# Mutating a minibinder against a glyoxalase-family protein

The target is a glyoxalase/fosfomycin resistance/dioxygenase domain-containing protein from the Bacteroidota/Chlorobiota group.

Target sequence: MRPTKIWANLGVKDVIATRKFYSALGFKPNEGYDKTDEITSFLFGNDDFVINFFVKDSLKNALRGEVADLSKGNEVIFTLWADHKDEADKWAVEVRNGGGKIFDEPAEFGPGYYGFGFSDPDGHKWNVFNC

Starting binder sequence: NELKKELKEFLDQDFDKTKTSKSIYLKDEDKDTNYIVAYRPKNNTFKLIIIDGDTSKREKITEKEAKKIVKEFLKSQ

Predicted structure:
């Protein structure tokens, strides 16, 4: 198998709140998929990696099973690259102002590694990385 | 209101007994400057991050200096 595309599908409680959060952070909406209360869709990075945010009932149907309870833990972290420490610090403020939760403040966390970690409204985890 | 509560809690915090990270996000509206005052329990250290437009500075500070910054901001509220 050699598929030419990959994307992610995540479950959320409130699609309108999710759309507001990622829009406030300046992420690019995936036009035509971002206008219902069932799904919002965003493009990430230079290759336009798609993440779809579905209301949990829709994701449950696609999984043929239960949606994970993120209050009990996370398996996935999405990493954003920052070109400089200053950019990472600025993004921490933007995330905090946009209603994200900083779970790991901007800092050096190993020799030559700088960044921070944040959660979206549903508890999906991201970190920002510079090295 | 929420910010004032966070500032007062930070000032009253006994950092010798604090086992979790703490951070305060402050904005000087007149200068359009953002500040992050952070405590790391692992090293018992405080840090100040000053964000001015697209650049920032990162400084290790003392508990006394951290509380002074928070007090000055609380007074301006």
């Amino acid at each position: 198998m050699r598929p030419t595309k990959i994307w992610a599908n995540l479950g959320v409680k409130d699609v309108i709140a999710t759309r507001k959060f990622y829009s406030a952070l300046g992420f690019k909406p995936n036009e035509g998929y971002d206008k219902t209360d069932e799904i919002t869709s965003f493009l990430f990075g230079n290759d336009d990696f798609v993440i779809n945010f579905f209301v949990k009932d829709s994701l449950k149907n696609a999984l043929r099973g239960e949606v994970a309870d993120l209050s009990k833990g996370n398996e996935v972290i999405f990493t954003l690259w920052a070109d400089h420490k200053d950019e990472a610090d600025k993004w921490a403020v933007e995330v905090r102002n946009g209603g994200g939760k900083i779970f790991d403040e901007p800092a050096e966390f190993g020799p030559g590694y700088y960044g921070f970690g944040f959660s979206d409204p549903d508890g999906h985890k991201w970190n920002v990385f510079n090295c | 209101n929420e910010l004032k509560k966070e500032l007062k809690e930070f000032l009253d915090q006994d950092f010798d007994k604090t086992k979790t990270s703490k951070s305060i996000y402050l904005k000087d509206e007149d200068k359009d400057t953002n500040y992050i005052v952070a405590y790391r329990p692992k090293n018992n250290t405080f840090k100040l991050i000053i964000i001015d437009g697209d650049t920032s500075k990162r400084e290790k500070i003392t508990e006394k200096e951290a509380k002074k910054i928070v007090k000055e901001f609380l007074k301006s509220q």

All structures and outcomes here are computed predictions, not experimental measurements.

## The binder's sheet and the target surface opposite

Problem 1. How do R40Y in the binder's second strand and K47R in its third compare with the starting design?

Solution. The pair scores above the start and becomes the incumbent, the design on which further mutations are made. Binder Arg40 only grazes the target, whereas Tyr40 lies against target Glu105, Pro106 and Ala107 and hydrogen-bonds to the Pro106 backbone. Binder Arg47 turns lysine's glancing contact into a salt bridge with target Glu108. Either mutation could supply the gain.

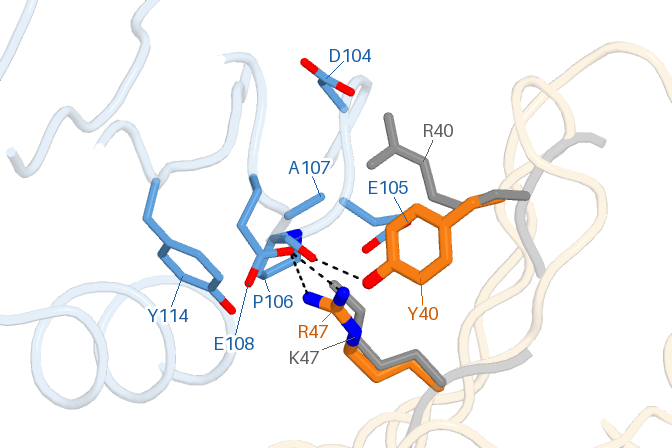
R40Y and K47R beside target Glu105, Pro106, Ala107 and Glu108, with old side chains gray, new ones orange and target residues blue. Throughout, dashed lines are the polar contacts of just the one model drawn; only those that persist from model to model count as bonds in the text.

Problem 2. What follows from A38G and R47Y, on the same two strands?

Solution. This variant scores far below the incumbent, with no reliable pose to inspect. Tyrosine cannot keep binder Arg47's salt bridge to target Glu108. Binder Ala38 only brushes target Glu105, but a flexible glycine there may loosen the strand.

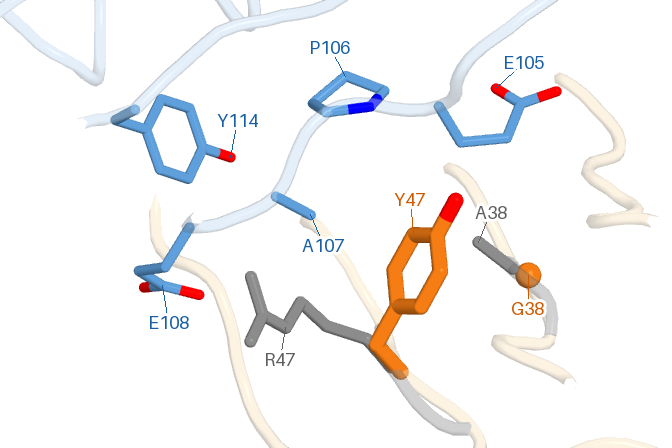
R47Y and A38G near target Glu105, Pro106 and Glu108.

Problem 3. How does the binder fare with Y25F in strand 1 and I36K in strand 2?

Solution. It scores far below the incumbent, and its placement is uncertain. Binder Tyr25 rests on target Ala92, Val93 and Arg96 and hydrogen-bonds to Glu105, a bond that phenylalanine's side chain cannot make. Binder Ile36 also covers target Val93, so lysine may put a charge against a nonpolar patch.

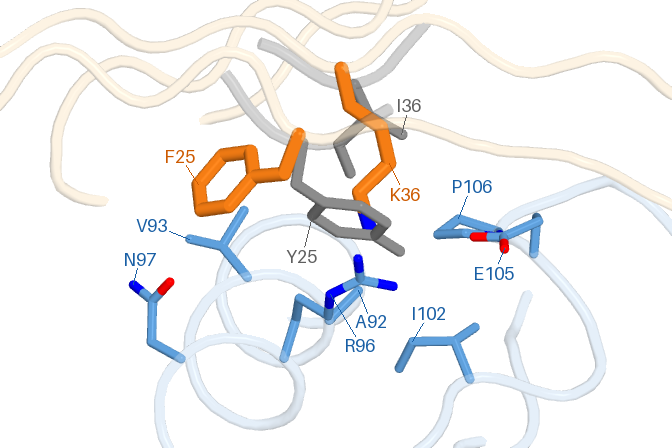
Y25F and I36K with target Ala92, Val93, Arg96 and Glu105.

## The third and fourth strands

Problem 4. What happens when R47Y is paired with S56N in strand 4?

Solution. The combination scores far below the incumbent and yields no dependable complex. Binder Ser56 nestles against target Asp86 and Asp89, hydrogen-bonding to both. Asparagine is also polar but may be too large to copy that arrangement. R47Y, which removes the bridge to target Glu108, could equally be responsible.

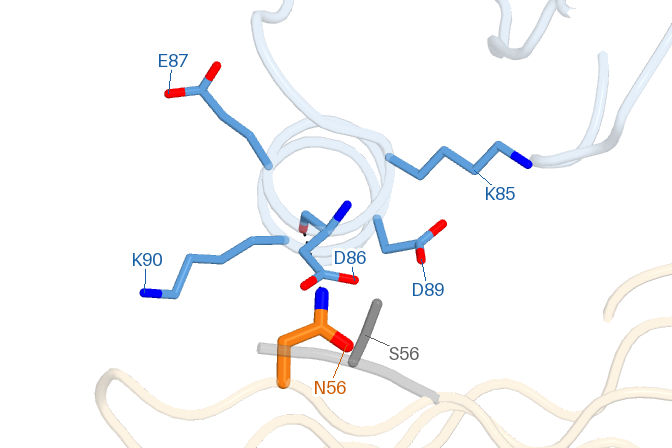
S56N beside target Asp86, Asp89 and Lys90.

Problem 5. Strand 4 takes both S56E and R58L. What is the result?

Solution. The design scores far below the incumbent, without a trustworthy pose. Binder Arg58 forms salt bridges with target Asp86 and Asp89 and leans on Lys85 and Tyr114. Leucine removes its positive charge, while glutamate replaces the hydrogen-bonding serine with a negative one. Repulsion from the target's aspartates is a plausible cause.

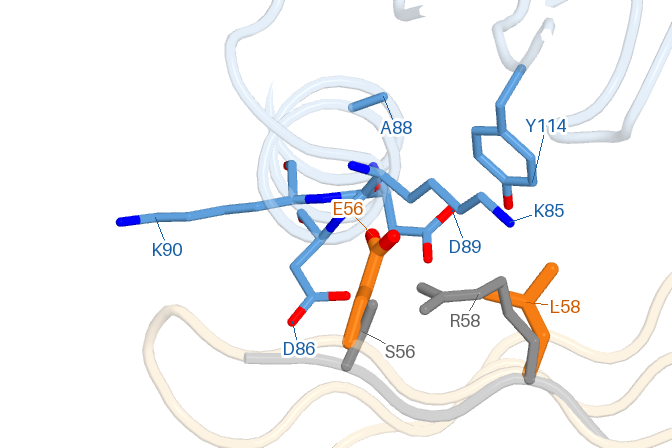
S56E and R58L with target Lys85, Asp86, Asp89 and Tyr114.

Problem 6. How do I49W in strand 3 and S56L in strand 4 compare with the incumbent?

Solution. They score far below it, and no convincing arrangement emerges. Binder Ile49 fits against target Asp89 and Pro106, where tryptophan may lack room. Leucine at binder position 56 has no hydroxyl to offer the target's aspartates.

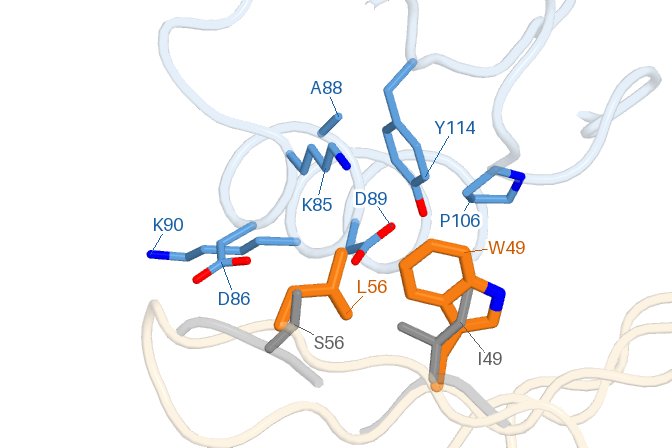
I49W and S56L near target Asp86, Asp89 and Pro106.

## The first strand

Problem 7. What do the adjacent mutations K22R and S23G do?

Solution. Together they score far above the incumbent and are carried forward. Binder Ser23 touches and hydrogen-bonds to target Glu105, whereas Gly23 bonds to it through the backbone. Binder Arg22 just reaches that glutamate, where Lys22 has no lasting contact.

Nearby, binder Ser21 gains a hydrogen bond to the backbone of target Glu105, and both Ser21 and Tyr25 now pack against that residue. Removing the side chain at position 23 may let the strand settle closer, although the trial does not separate the mutations.

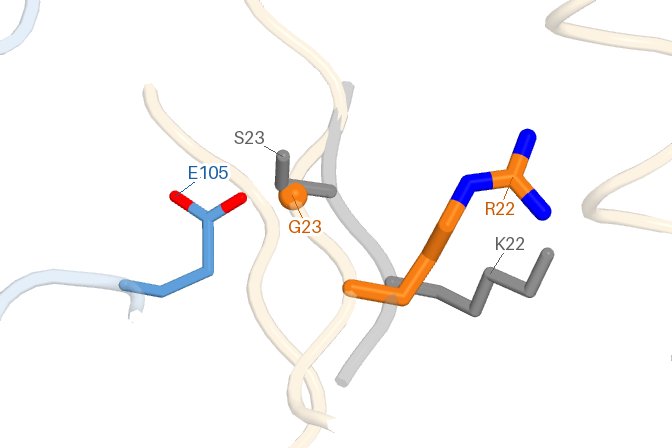
S23G and K22R beside target Glu105.

## The middle of the sheet and its surroundings

Problem 8. What is the effect of I51V in strand 3 with L74Y in helix 2?

Solution. The variant scores about level with the incumbent, which stays. Like isoleucine, binder Val51 touches target Asp89, Lys90 and Val93, suggesting that a smaller branched side chain suffices. Neither residue at binder position 74 keeps contact with the target.

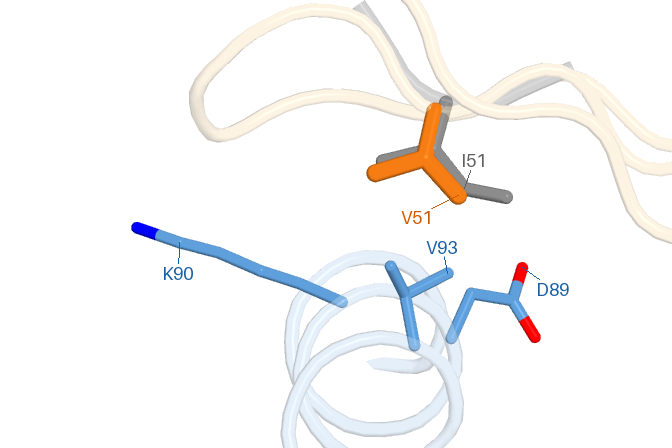
I51V with target Asp89, Lys90 and Val93.

Problem 9. Where do A38K in strand 2 and R47N in strand 3 leave the design?

Solution. It scores far below the incumbent and cannot be placed reliably. Asparagine lacks the charge that pairs binder Arg47 with target Glu108. Lysine at binder position 38 could in principle attract target Glu105, but may not fit where alanine sits.

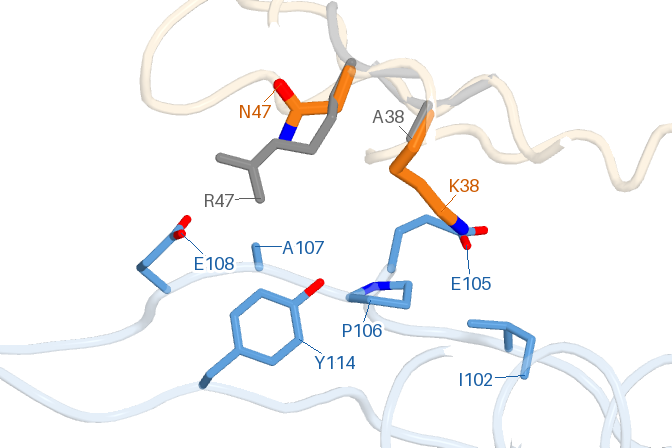
A38K and R47N near target Glu105, Pro106 and Glu108.

Problem 10. How does N34I in strand 2 combine with I49V in strand 3?

Solution. This pair scores far below the incumbent. Binder Ile34 meets target Val93 just as asparagine does. Binder Val49 keeps target Asp89 but loses Pro106, and binder Ile51 loses target Lys90 and Val93. Shortening position 49 may disturb packing along the strand, though N34I could also shift the sheet.

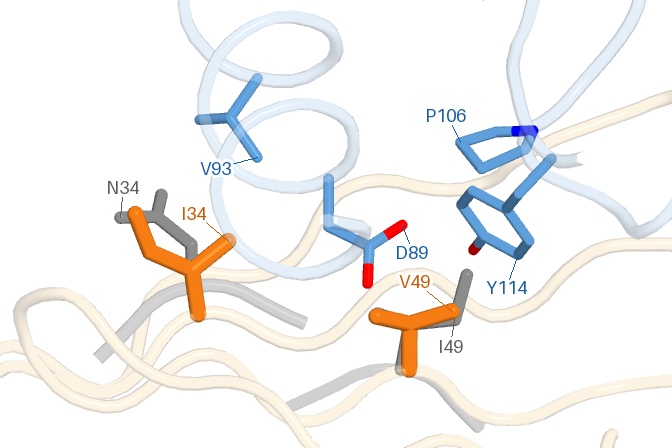
I49V and N34I with target Asp89, Val93 and Pro106.

Problem 11. What comes of T18V in a binder loop and T33I in strand 2?

Solution. The variant scores above the incumbent and replaces it. Neither position holds a steady target contact before or after, but binder Ser21 gains a hydrogen bond to target Asp104. The effect is presumably indirect, and the contacts do not show how it arises.

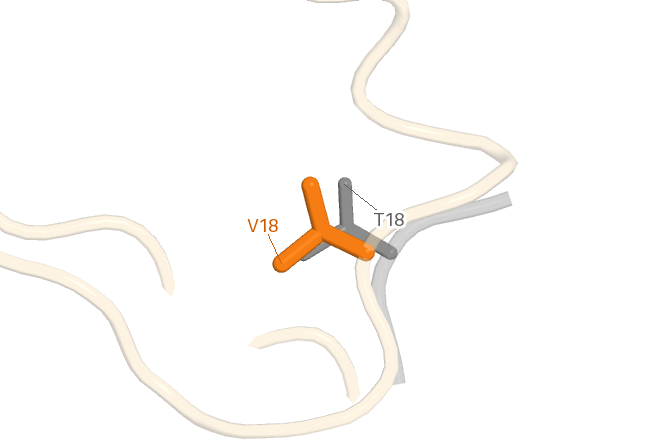
T18V, with no target residue close enough to be drawn.

Problem 12. How do E6L in helix 1 and I51D in strand 3 perform?

Solution. They score far below the incumbent, and the binder adopts a different pose. Leucine gives up binder Glu6's salt bridge to target Arg96. Binder Asp51 gains one with target Lys90, but forfeits isoleucine's packing on Asp89, Lys90 and Val93. The new charge pair apparently cannot repay these losses.

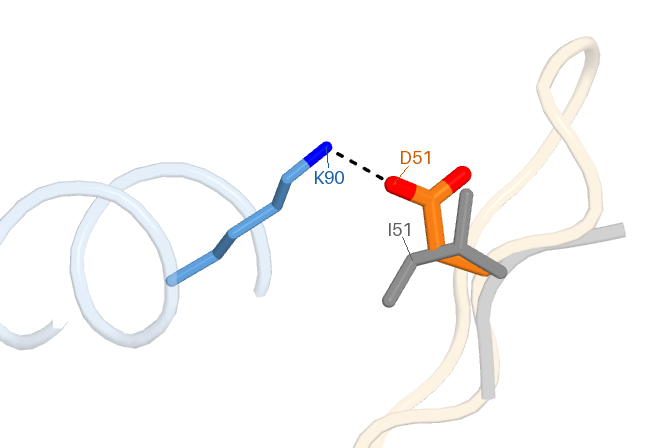
I51D beside target Lys90.

## Along the target's loop and neighboring helix

Problem 13. What happens with R22K in strand 1 and R47K in strand 3?

Solution. Restoring both lysines scores roughly even with the incumbent, so the arginines stay. Binder Lys22 still skims target Glu105, while Lys47 loses the bridge to target Glu108. That bridge therefore looks dispensable here, which points toward R40Y and S23G as the main contributors in trials 1 and 7.

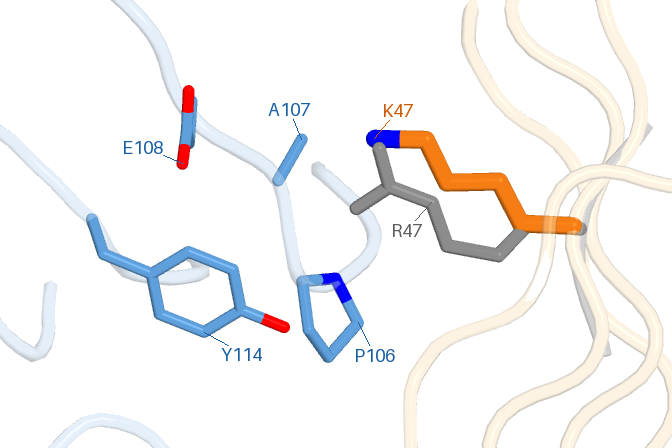
R47K near target Pro106, Ala107 and Glu108.

Problem 14. Y25F and Y40F each remove a hydroxyl from the binder's sheet. How does the design respond?

Solution. It scores below the incumbent. Both rings keep most or all of their packing, but binder Phe25 loses its contact and hydrogen bond with target Glu105, and Phe40 loses the bond to the target's Pro106 backbone. At least one hydroxyl appears to matter.

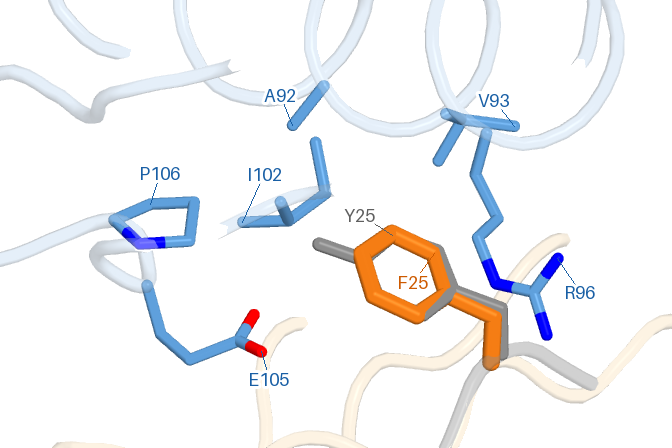
Y25F with target Val93, Arg96, Ile102 and Glu105.

Problem 15. What do S21M, in the loop before strand 1, and I51M in strand 3 produce?

Solution. The result scores far below the incumbent, with no credible pose. Methionine cannot reproduce the side-chain hydrogen bonding of binder Ser21, which engages target Asp104 and Glu105. At binder position 51, a longer, unbranched chain may fit the target helix less well than isoleucine or valine.

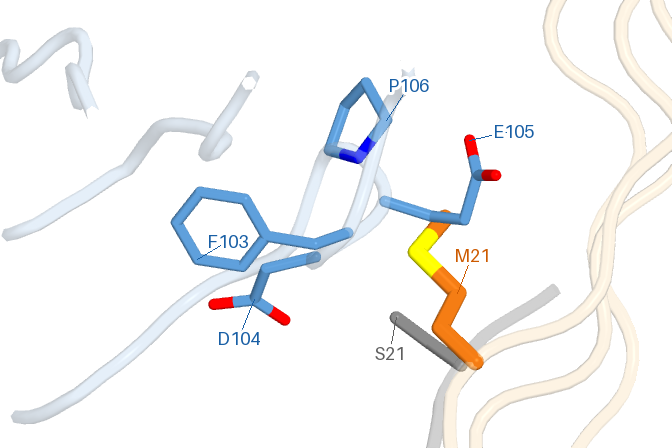
S21M near target Phe103, Asp104 and Glu105.

Problem 16. How does the binder fare with E6N in helix 1 and A38N in strand 2?

Solution. It scores far below the incumbent, and its position is unresolved. Neutral Asn6 cannot form the binder's salt bridge to target Arg96, and Asn38 adds polar bulk near target Glu105. Both positions figure in earlier large losses, but always alongside another mutation.

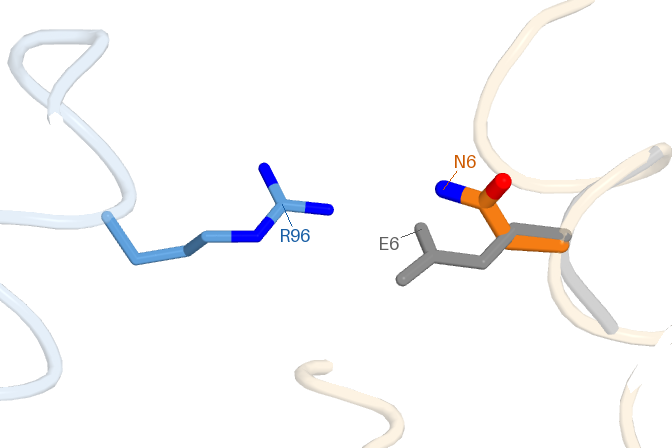
E6N beside target Arg96.

Problem 17. What is the outcome of N34S in strand 2 with R47L in strand 3?

Solution. The pair scores below the incumbent. Binder Ser34 retains the contact with target Val93. Binder Leu47 trades the bridge to target Glu108 for a faint touch on Pro106, and binder Ser21 loses its bond to target Asp104. Since lysine also lacks the bridge without penalty, its loss alone is an unlikely explanation.

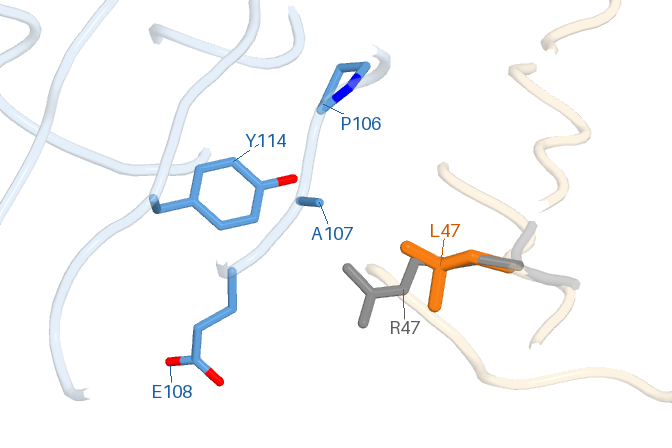
R47L with target Pro106, Ala107 and Glu108.

Problem 18. How do Y40I in strand 2 and S56K in strand 4 compare with the incumbent?

Solution. They score below it. Of tyrosine's target partners, binder Ile40 keeps only Ala107. Binder Lys56, despite its complementary charge, loses serine's hold on target Asp86 and Asp89, suggesting that fit matters more than charge there. The binder also loses the bond from Ser21 to target Asp104 and the packing of Ile51 on target Val93. New contacts, including a backbone bond from binder Gly23 to target Arg96, seem insufficient to compensate.

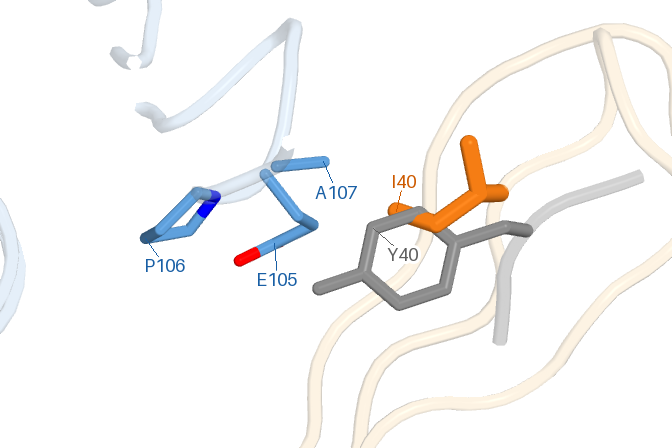
Y40I beside target Glu105, Pro106 and Ala107.

Problem 19. What if Y40I comes with D54M, in the loop between strands 3 and 4?

Solution. This variant scores far below the incumbent. Binder Ile40 leaves the target's Pro106 region for Glu31. Binder Met54 exchanges aspartate's salt bridge with target Lys90 for a backbone bond to target Asn9 and packing on Ala62. The links to target Asp104, Ala92 and Glu108 also break. The binder appears to have moved to another surface, perhaps because two anchors are weakened together.

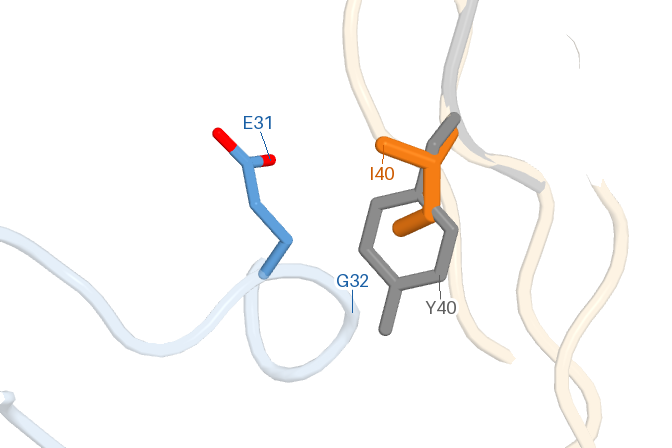
Y40I with target Glu31 and Gly32.

## The whole interface

The best design is the incumbent from trial 11, carrying T18V, K22R, S23G, T33I, R40Y and K47R. It scores far above the start, and its interface is predicted with confidence.

Final binder sequence: NELKKELKEFLDQDFDKVKTSRGIYLKDEDKDINYIVAYYPKNNTFRLIIIDGDTSKREKITEKEAKKIVKEFLKSQ

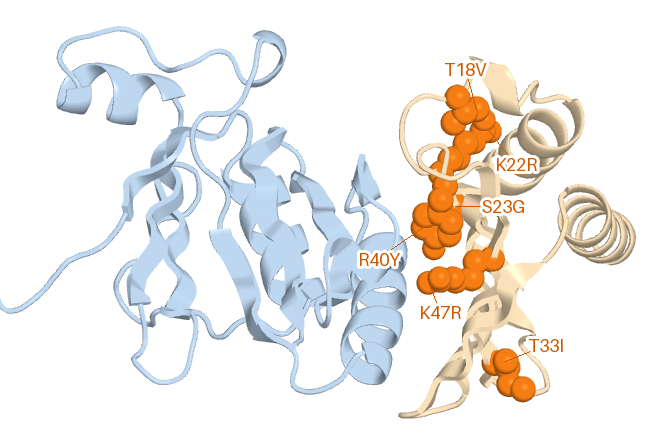
The final complex, with the target pale blue, the binder pale orange and side chains that differ from the start as orange spheres.

Along the target's stretch from Asp104 to Ala107, the predictions favor small residues at binder positions 21 and 23, serine and glycine, together with tyrosines at 25 and 40 that both pack and hydrogen-bond. Nearby, binder position 47 accepts arginine or lysine, and no tested replacement improves on Ala38.

Against the target helix, they favor branched nonpolar side chains on the binder: Ile36, Ile49 and isoleucine or valine at 51. Around these, binder Ser56 and Arg58 meet target Asp86 and Asp89, while binder Glu6 and Asp54 pair with target Arg96 and Lys90, respectively.

The predictions disfavor charges at binder positions 36 and 51, extra bulk at 21, 38 and 56, resizing Ile49, removing both tyrosine hydroxyls, and neutralizing positions 6, 47, 54 or 58. Because every trial changes two residues, each single-position preference remains an inference.